Scientist: The target is the epoxide hydrolase EphG from Mycobacteriaceae: MTYSTLELAALTPAQTVTRFLEAAQNGDTDFAESVLDENLVYQNVGLPTIHGRRAALKVFEPLKRPGFGFEVQIHRTTTNGNTVMNERHDAIVLGPLRLQFWVCGVFEVSDRGTITLWRDYFDMFDMFKATLRGLIAIPLPALRPSF

The starting design is an antibody Fv, numbered sequentially along each chain: VH: EVQLVESGGGLVQPGGSLRLSCAASGFTLSDDVMNWVRQAPGKGLEWVGEIDEFNSKLTTHYAESVKGRFTISRDDSKNSLYLQMNSLKTEDTAVYYCAREKVEQKSDDDTPLPSDPWGQGTTVTVSS VL: DIVMTQTPLSLSVTPGQPASISCKSSQSVLSELGVTFLNWVLQKPGQSPQRLIYEGSRRDSGVPDRFSGSGSGTDFTLKISRVEAEDVGVYYCMQRYNGRTFGQGTKLEIK

A model of the two together, with the target as the first chain:
Amino acid sequence: MTYSTLELAALTPAQTVTRFLEAAQNGDTDFAESVLDENLVYQNVGLPTIHGRRAALKVFEPLKRPGFGFEVQIHRTTTNGNTVMNERHDAIVLGPLRLQFWVCGVFEVSDRGTITLWRDYFDMFDMFKATLRGLIAIPLPALRPSF
Amino acid sequence: EVQLVESGGGLVQPGGSLRLSCAASGFTLSDDVMNWVRQAPGKGLEWVGEIDEFNSKLTTHYAESVKGRFTISRDDSKNSLYLQMNSLKTEDTAVYYCAREKVEQKSDDDTPLPSDPWGQGTTVTVSS
Amino acid sequence: DIVMTQTPLSLSVTPGQPASISCKSSQSVLSELGVTFLNWVLQKPGQSPQRLIYEGSRRDSGVPDRFSGSGSGTDFTLKISRVEAEDVGVYYCMQRYNGRTFGQGTKLEIK
Repeated sequence: MTYSTLELAALTPAQTVTRFLEAAQNGDTDFAESVLDENLVYQNVGLPTIHGRRAALKVFEPLKRPGFGFEVQIHRTTTNGNTVMNERHDAIVLGPLRLQFWVCGVFEVSDRGTITLWRDYFDMFDMFKATLRGLIAIPLPALRPSF
Repeated sequence: EVQLVESGGGLVQPGGSLRLSCAASGFTLSDDVMNWVRQAPGKGLEWVGEIDEFNSKLTTHYAESVKGRFTISRDDSKNSLYLQMNSLKTEDTAVYYCAREKVEQKSDDDTPLPSDPWGQGTTVTVSS
Repeated sequence: DIVMTQTPLSLSVTPGQPASISCKSSQSVLSELGVTFLNWVLQKPGQSPQRLIYEGSRRDSGVPDRFSGSGSGTDFTLKISRVEAEDVGVYYCMQRYNGRTFGQGTKLEIK
């Protein structure tokens, strides 16, 4: 299902970003593909920049496997014009492995209602601890993180 | 100043063809959704079709009454919208308007959208 | 196609009095994203149409606040709190959920 330009533009920037993250969590590829700009700049700070909607969507393709997924818990959202910032937890689910970590995101939303920038900030030491906890929790399920 | 000027109307026989033009000024036509709307004499408004660019791909949609006979196109270098009308019928007799639906991100403070222009219209008469 | 039905089709109002126009759609015009795809359009005598209300209830810039839209889903109402001579014309509701479909129009006259 493809959304119309006028429908996407009718959302506020905050609504656009929140619904995008919910779509990514719920596997709603139709909305995600519609709302990401063709020339999206996707950044995970500390890693190489990913250019373009198609390249960004490829990062998430492995998470479509059974038992895999992406989850998000948004704690707060604020906007300044077309710039959206949020504080959240993300979880990358790889079967028995759950990687749960802090994220602060910065997004830009175009006048056509598409996301042109998605930049996530996360701490590499927090990511290391999240990975260690996720691995330890495989044989020790009581340690598995949750929201 | 935002303006739309339709042209190309006239008298044509049933089964004939006609091409309408809409010249836009004061805005870039490709930034917005553009429509053709018609009004038969003494009748209400009837939508004809739309053209929009989504993810660098042009899309068009048409009312069932004109699908297969009418084609909407645009020329970005001339900032102009076109309606190619083929296999015209007497019921296609109407004033034809082009109209913009401005694409603008909704603001968090609910700022009202500006009024969108319609052209003055161009008259098409399909008669034997 | 989505059919839009307006009532009344003709309305004669004393200046300063309120007016109300109903519009019903054959199916919901509320999108999955929560956007109401319902506009109100006015065509004054001898003029091109102009939009008054979008998204069911939001006024265009420059539209007087005596105009208000309400409703949801399939049932919509345009109200004019105090009709003025300049309000004369034909009012259309229009859906843009799937294609665009206009109602039959409501002619507003001053008596």

How does it sit?

Colleague: Every structure and outcome here is a computed prediction, not a measurement. The heavy-chain loops gather around target Thr5 and Arg112, with CDR-H2 reaching Ser34, Glu38 and Arg53, and CDR-H3 running along Ala9 to Pro13. The light-chain loops mainly cover the target's N-terminal helix, around Leu6, Glu7 and Ala10.

Scientist: Taking that as the template, what happens with aspartate in place of heavy-chain Glu53 and asparagine in place of heavy-chain Asp108?

Colleague: Computed binding hardly moves, so the template stays. Position 53 hydrogen-bonds to target Arg112 through its backbone, which either side chain allows. Asn108 keeps the bond to target Thr79, adds one to the Gly81 backbone and rests against Pro13, without evident benefit.

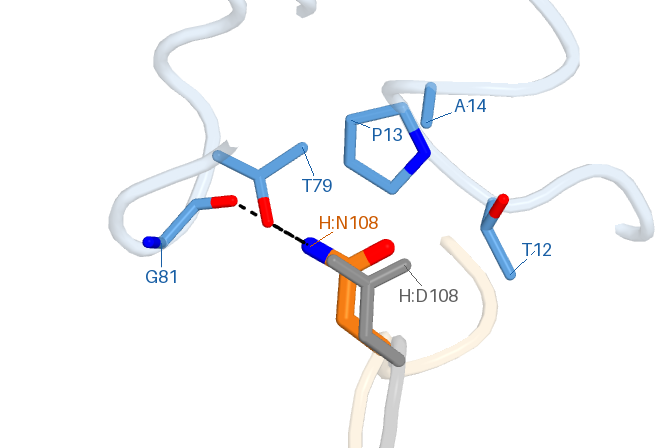
Asparagine (orange) in place of heavy-chain Asp108 (gray), with target residues including Pro13, Thr79 and Gly81 in blue. These views use one predicted model apiece and draw its polar contacts as dashes; the text follows the consensus of the predictions, so the two can differ.

Scientist: What about lysine in place of heavy-chain Asp31 and histidine in place of heavy-chain Phe54?

Colleague: That design is predicted to bind better and becomes the template. Phe54 lies against target Thr5, Leu8 and Ser34, whereas histidine hydrogen-bonds to Thr5 and the Ser34 backbone. Neighbouring heavy-chain Asn55 gains contacts with target Leu36 and Asp37, while position 31 keeps its backbone bond to target Arg112. A polar ring may suit this patch, though either mutation could contribute.

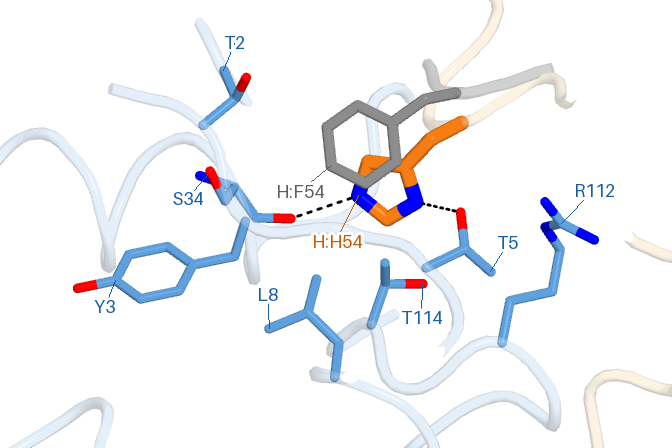
Histidine in place of heavy-chain Phe54, with target Thr5, Leu8 and Ser34.

Scientist: And tyrosine in place of both heavy-chain Val103 and light-chain Val35?

Colleague: Computed binding goes down sharply. In the template, Val103 sits against target Thr5 and Arg112, and Val35 against target Ala10. Large rings may not fit there, but the variant cannot be placed reliably enough to tell.

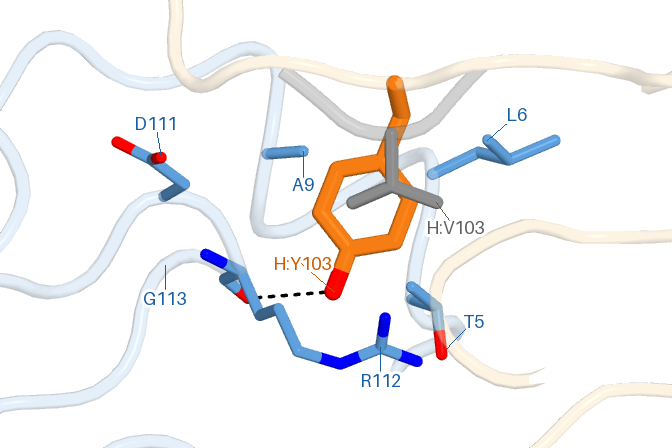
Tyrosine in place of heavy-chain Val103, with target Thr5, Leu6 and Arg112.

Scientist: How does a round go with serine in place of heavy-chain Asp32 and leucine in place of light-chain Val35?

Colleague: The pair is predicted to be harmful. Position 32 only grazes target Arg112 either way. Leucine still meets target Ala10, but light-chain Ser31 loses its packing against target Glu7, so the longer side chain may nudge CDR-L1.

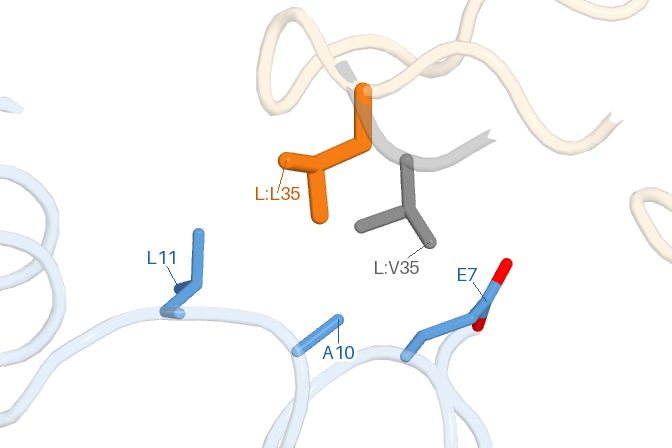
Leucine in place of light-chain Val35, with target Glu7, Ala10 and Leu11.

Scientist: What of proline in place of heavy-chain Val33, with tyrosine in place of light-chain Phe37?

Colleague: This variant is predicted to bind far worse. Val33 touches target Leu6 and Phe37 touches target Glu7, but their replacements have no trustworthy modelled position. Proline could distort CDR-H1, or the added hydroxyl could crowd the target helix.

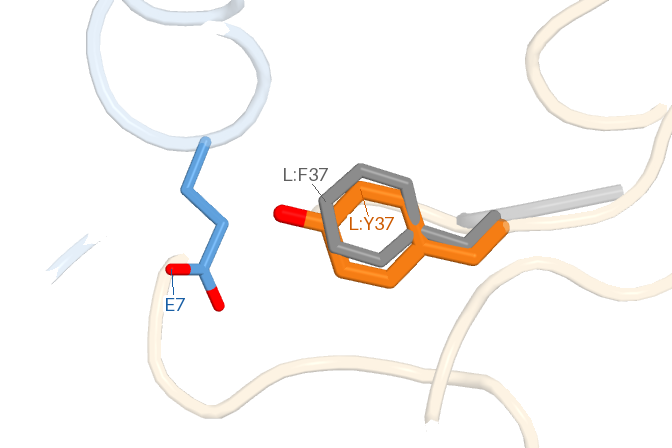
Tyrosine in place of light-chain Phe37, with target Glu7.

Scientist: And asparagine in place of heavy-chain Asp52, with alanine in place of heavy-chain Val103?

Colleague: Computed binding goes down. Asn52 still hydrogen-bonds to target Thr5, but a neutral hydrogen bond replaces the salt bridge to target Arg112. Alanine touches Thr5 and no longer packs against Arg112. Both mutations plausibly loosen the hold on that arginine.

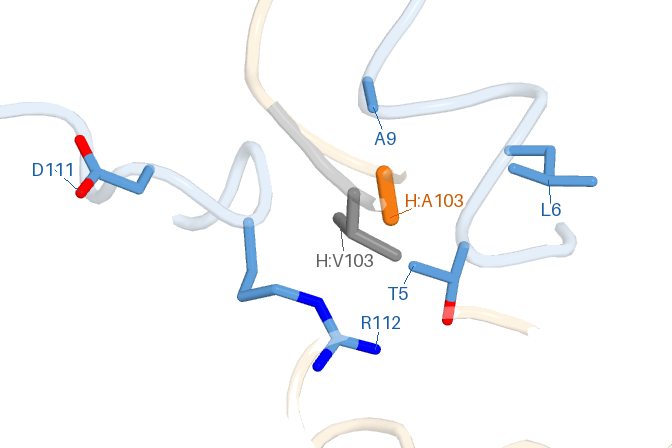
Alanine in place of heavy-chain Val103, with target Thr5 and Arg112.

Scientist: What comes of alanine in place of heavy-chain Glu104 and tyrosine in place of light-chain Arg96?

Colleague: Together they are predicted to be helpful, and both enter the template. The contacts don't show why: position 104 still only brushes target Ala9 and Asp111, and position 96 still leans on target Leu6. Removing a negative charge near Asp111 may help, as may giving the leucine an aromatic neighbour.

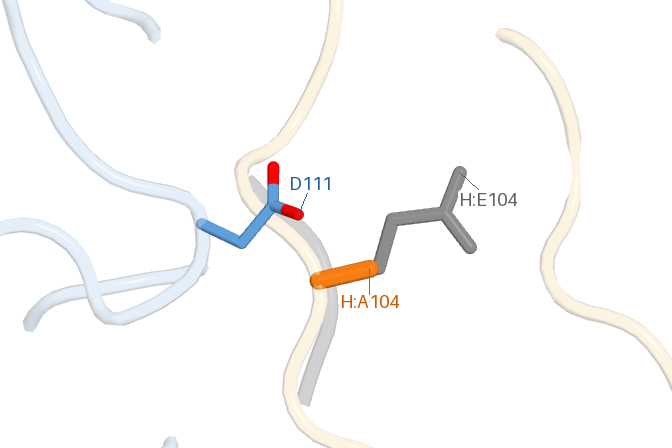
Alanine in place of heavy-chain Glu104, with target Asp111.

Scientist: On that template, how about asparagine in place of heavy-chain Asp52 and lysine in place of heavy-chain Val103?

Colleague: Computed binding falls steeply. No dependable arrangement emerges, but the pair removes the salt-bridge partner of target Arg112 and puts a positive charge where valine meets that arginine, which could repel it.

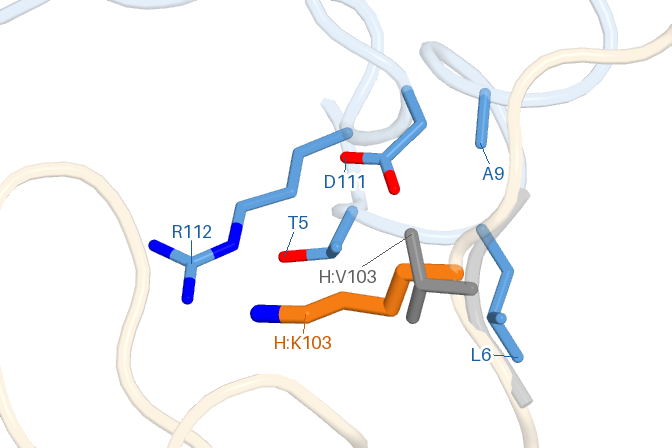
Lysine in place of heavy-chain Val103, with target Thr5, Asp111 and Arg112.

Scientist: And threonine in place of heavy-chain Asp52, with valine in place of light-chain Glu55?

Colleague: That is predicted to be very harmful. Threonine holds neither target Thr5 nor Arg112, and heavy-chain Glu53, His54 and Asn55 lose hydrogen bonds too. Light-chain position 55 remains marginal, near target Ala10. This suggests that Asp52 anchors CDR-H2, and new contacts from heavy-chain Asp108 to target Thr12 and Ala14 do not compensate.

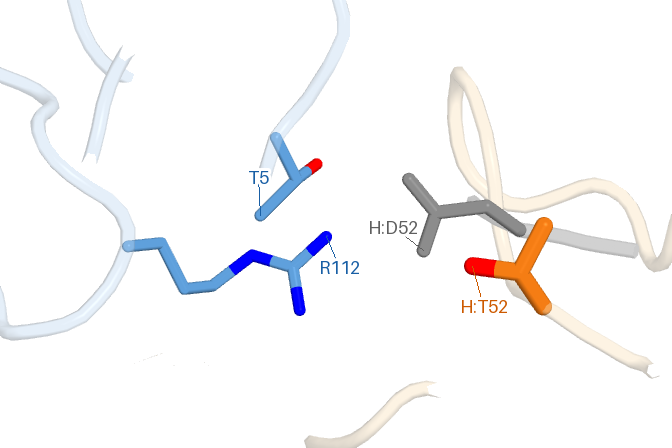
Threonine in place of heavy-chain Asp52, with target Thr5 and Arg112.

Scientist: What happens with asparagine in place of heavy-chain His54 and histidine in place of heavy-chain Val103?

Colleague: The design is predicted to bind much worse. Position 54 trades its bond to the target backbone at Ser34 for one at Tyr3. His103 still contacts target Thr5 and Arg112, though a larger, polar ring may fit less well than valine.

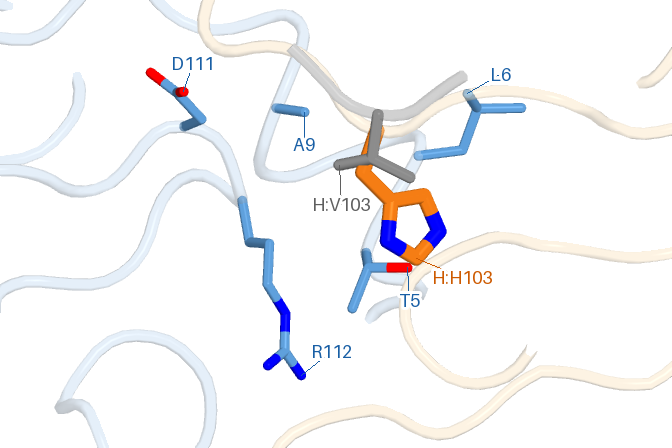
Histidine in place of heavy-chain Val103, with target Thr5 and Arg112.

Scientist: How about asparagine in place of heavy-chain Ser56 and proline in place of light-chain Arg100?

Colleague: Computed binding goes down a long way, and the contacts explain little. Asn56 retains the hydrogen bond to target Glu38 and adds packing, while position 100 loses only a faint touch on target Leu6. Proline might reshape CDR-L3.

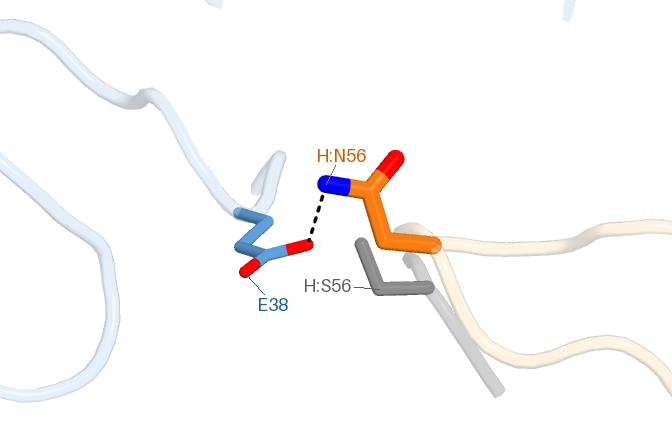
Asparagine in place of heavy-chain Ser56, with target Glu38.

Scientist: And a round with glutamate in place of heavy-chain Lys31 and leucine in place of heavy-chain Val103?

Colleague: Those mutations are predicted to do considerable harm. Position 31 keeps its backbone bond to target Arg112, and leucine adds target Leu6 to valine's contacts. However, heavy-chain His54 and Asn55 lose their bonds to the target backbone at Ser34 and Leu36. Extra bulk or the reversed charge may shift the fit.

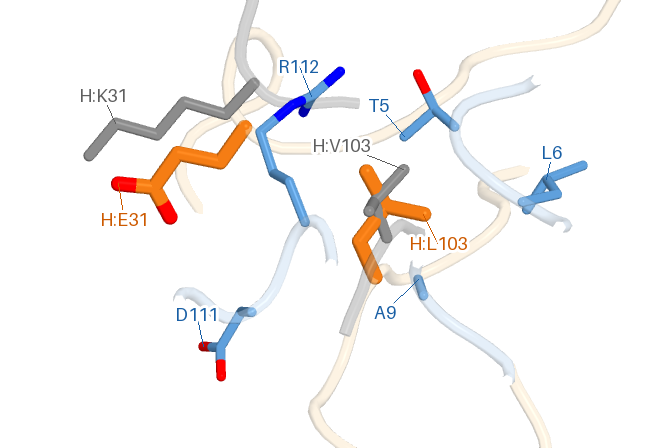
Leucine in place of heavy-chain Val103 and glutamate in place of heavy-chain Lys31, with target Thr5, Leu6 and Arg112.

Scientist: What about arginine in place of heavy-chain Lys106 and leucine in place of light-chain Phe37?

Colleague: Computed binding goes up, making this the template. Arginine keeps lysine's backbone bond to target Ala9 and its packing against Ala10 and Thr12. Leucine, like phenylalanine, rests on target Glu7, while light-chain Leu33 loses a backbone bond to that residue. These contacts leave the gain unexplained.

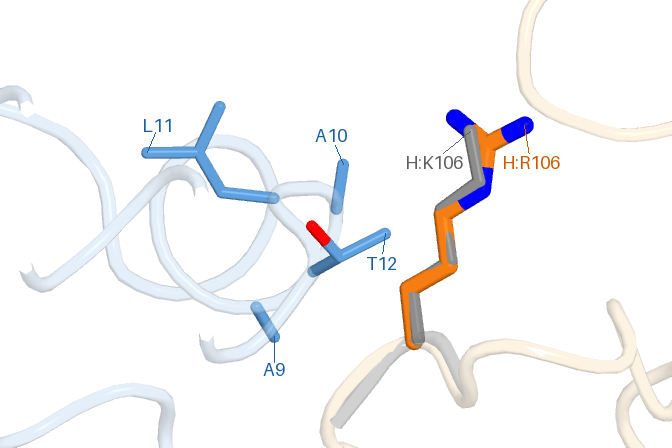
Arginine in place of heavy-chain Lys106, with target Ala9, Ala10 and Thr12.

Scientist: And alanine in place of heavy-chain Glu101, with glycine in place of heavy-chain Val103?

Colleague: It is predicted to bind far worse. Position 101 still meets target Leu6, but glycine gives up the packing against target Thr5 and Arg112, and heavy-chain Val33 comes away from Leu6. Trimming both side chains probably leaves a gap and a floppier CDR-H3.

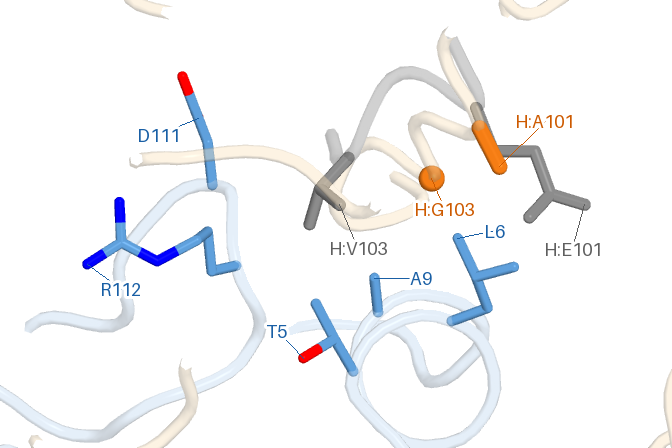
Glycine in place of heavy-chain Val103 and alanine in place of heavy-chain Glu101, with target Thr5, Leu6 and Arg112.

Scientist: What does histidine do in place of both heavy-chain Asn55 and light-chain Leu37?

Colleague: Computed binding goes down, so the template stands. His55 keeps the bond to target Arg53 but engages the target backbone at Glu33 and Ser34 instead of Leu36 and Glu38, and heavy-chain His54 loses its Ser34 bond. Position 37 still touches target Glu7. The rearranged CDR-H2 network may be the cost.

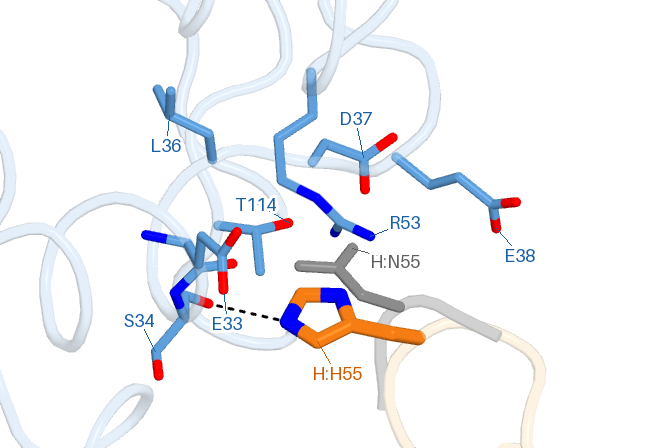
Histidine in place of heavy-chain Asn55, with target Glu33, Ser34, Leu36, Glu38 and Arg53.

Scientist: Which variant ranks highest overall?

Colleague: The one carrying heavy-chain Lys31, His54, Ala104 and Arg106 with light-chain Leu37 and Tyr96. Its interface is confidently modelled, and it is predicted to bind far better than the start: VH: EVQLVESGGGLVQPGGSLRLSCAASGFTLSKDVMNWVRQAPGKGLEWVGEIDEHNSKLTTHYAESVKGRFTISRDDSKNSLYLQMNSLKTEDTAVYYCAREKVAQRSDDDTPLPSDPWGQGTTVTVSS VL: DIVMTQTPLSLSVTPGQPASISCKSSQSVLSELGVTLLNWVLQKPGQSPQRLIYEGSRRDSGVPDRFSGSGSGTDFTLKISRVEAEDVGVYYCMQYYNGRTFGQGTKLEIK

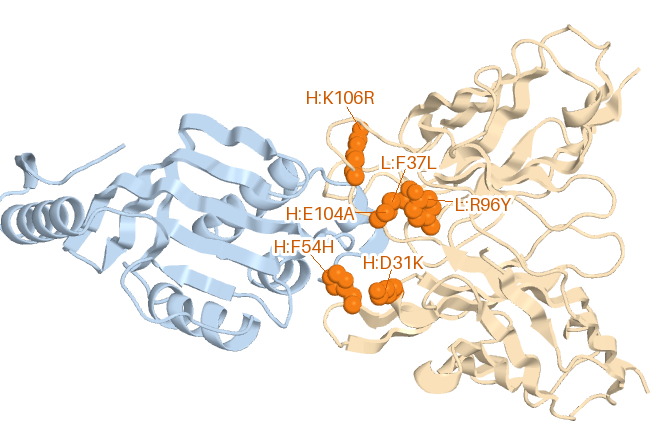
The whole final complex, with the target pale blue, the binder pale orange and side chains that differ from the start as orange spheres.

Scientist: So what does this target want from a binder?

Colleague: The mutations come in pairs, so individual preferences are inferences. Around target Thr5 and Arg112, the predictions favor a negatively charged aspartate at heavy-chain 52 and a compact, nonpolar valine at heavy-chain 103. They favor hydrogen-bonding side chains at heavy-chain 54 to 56, facing target Ser34 to Glu38, while heavy-chain Gln105 and Arg106 pair with the target backbone. Along the N-terminal helix, they favor uncharged packing from light-chain Leu33, Val35, Leu37 and Tyr96, although Leu33, like heavy-chain Gln105, is never varied. They argue against removing the charge at heavy-chain 52, enlarging or shrinking heavy-chain 103, adding bulk at light-chain 35, and putting proline at heavy-chain 33 or light-chain 100.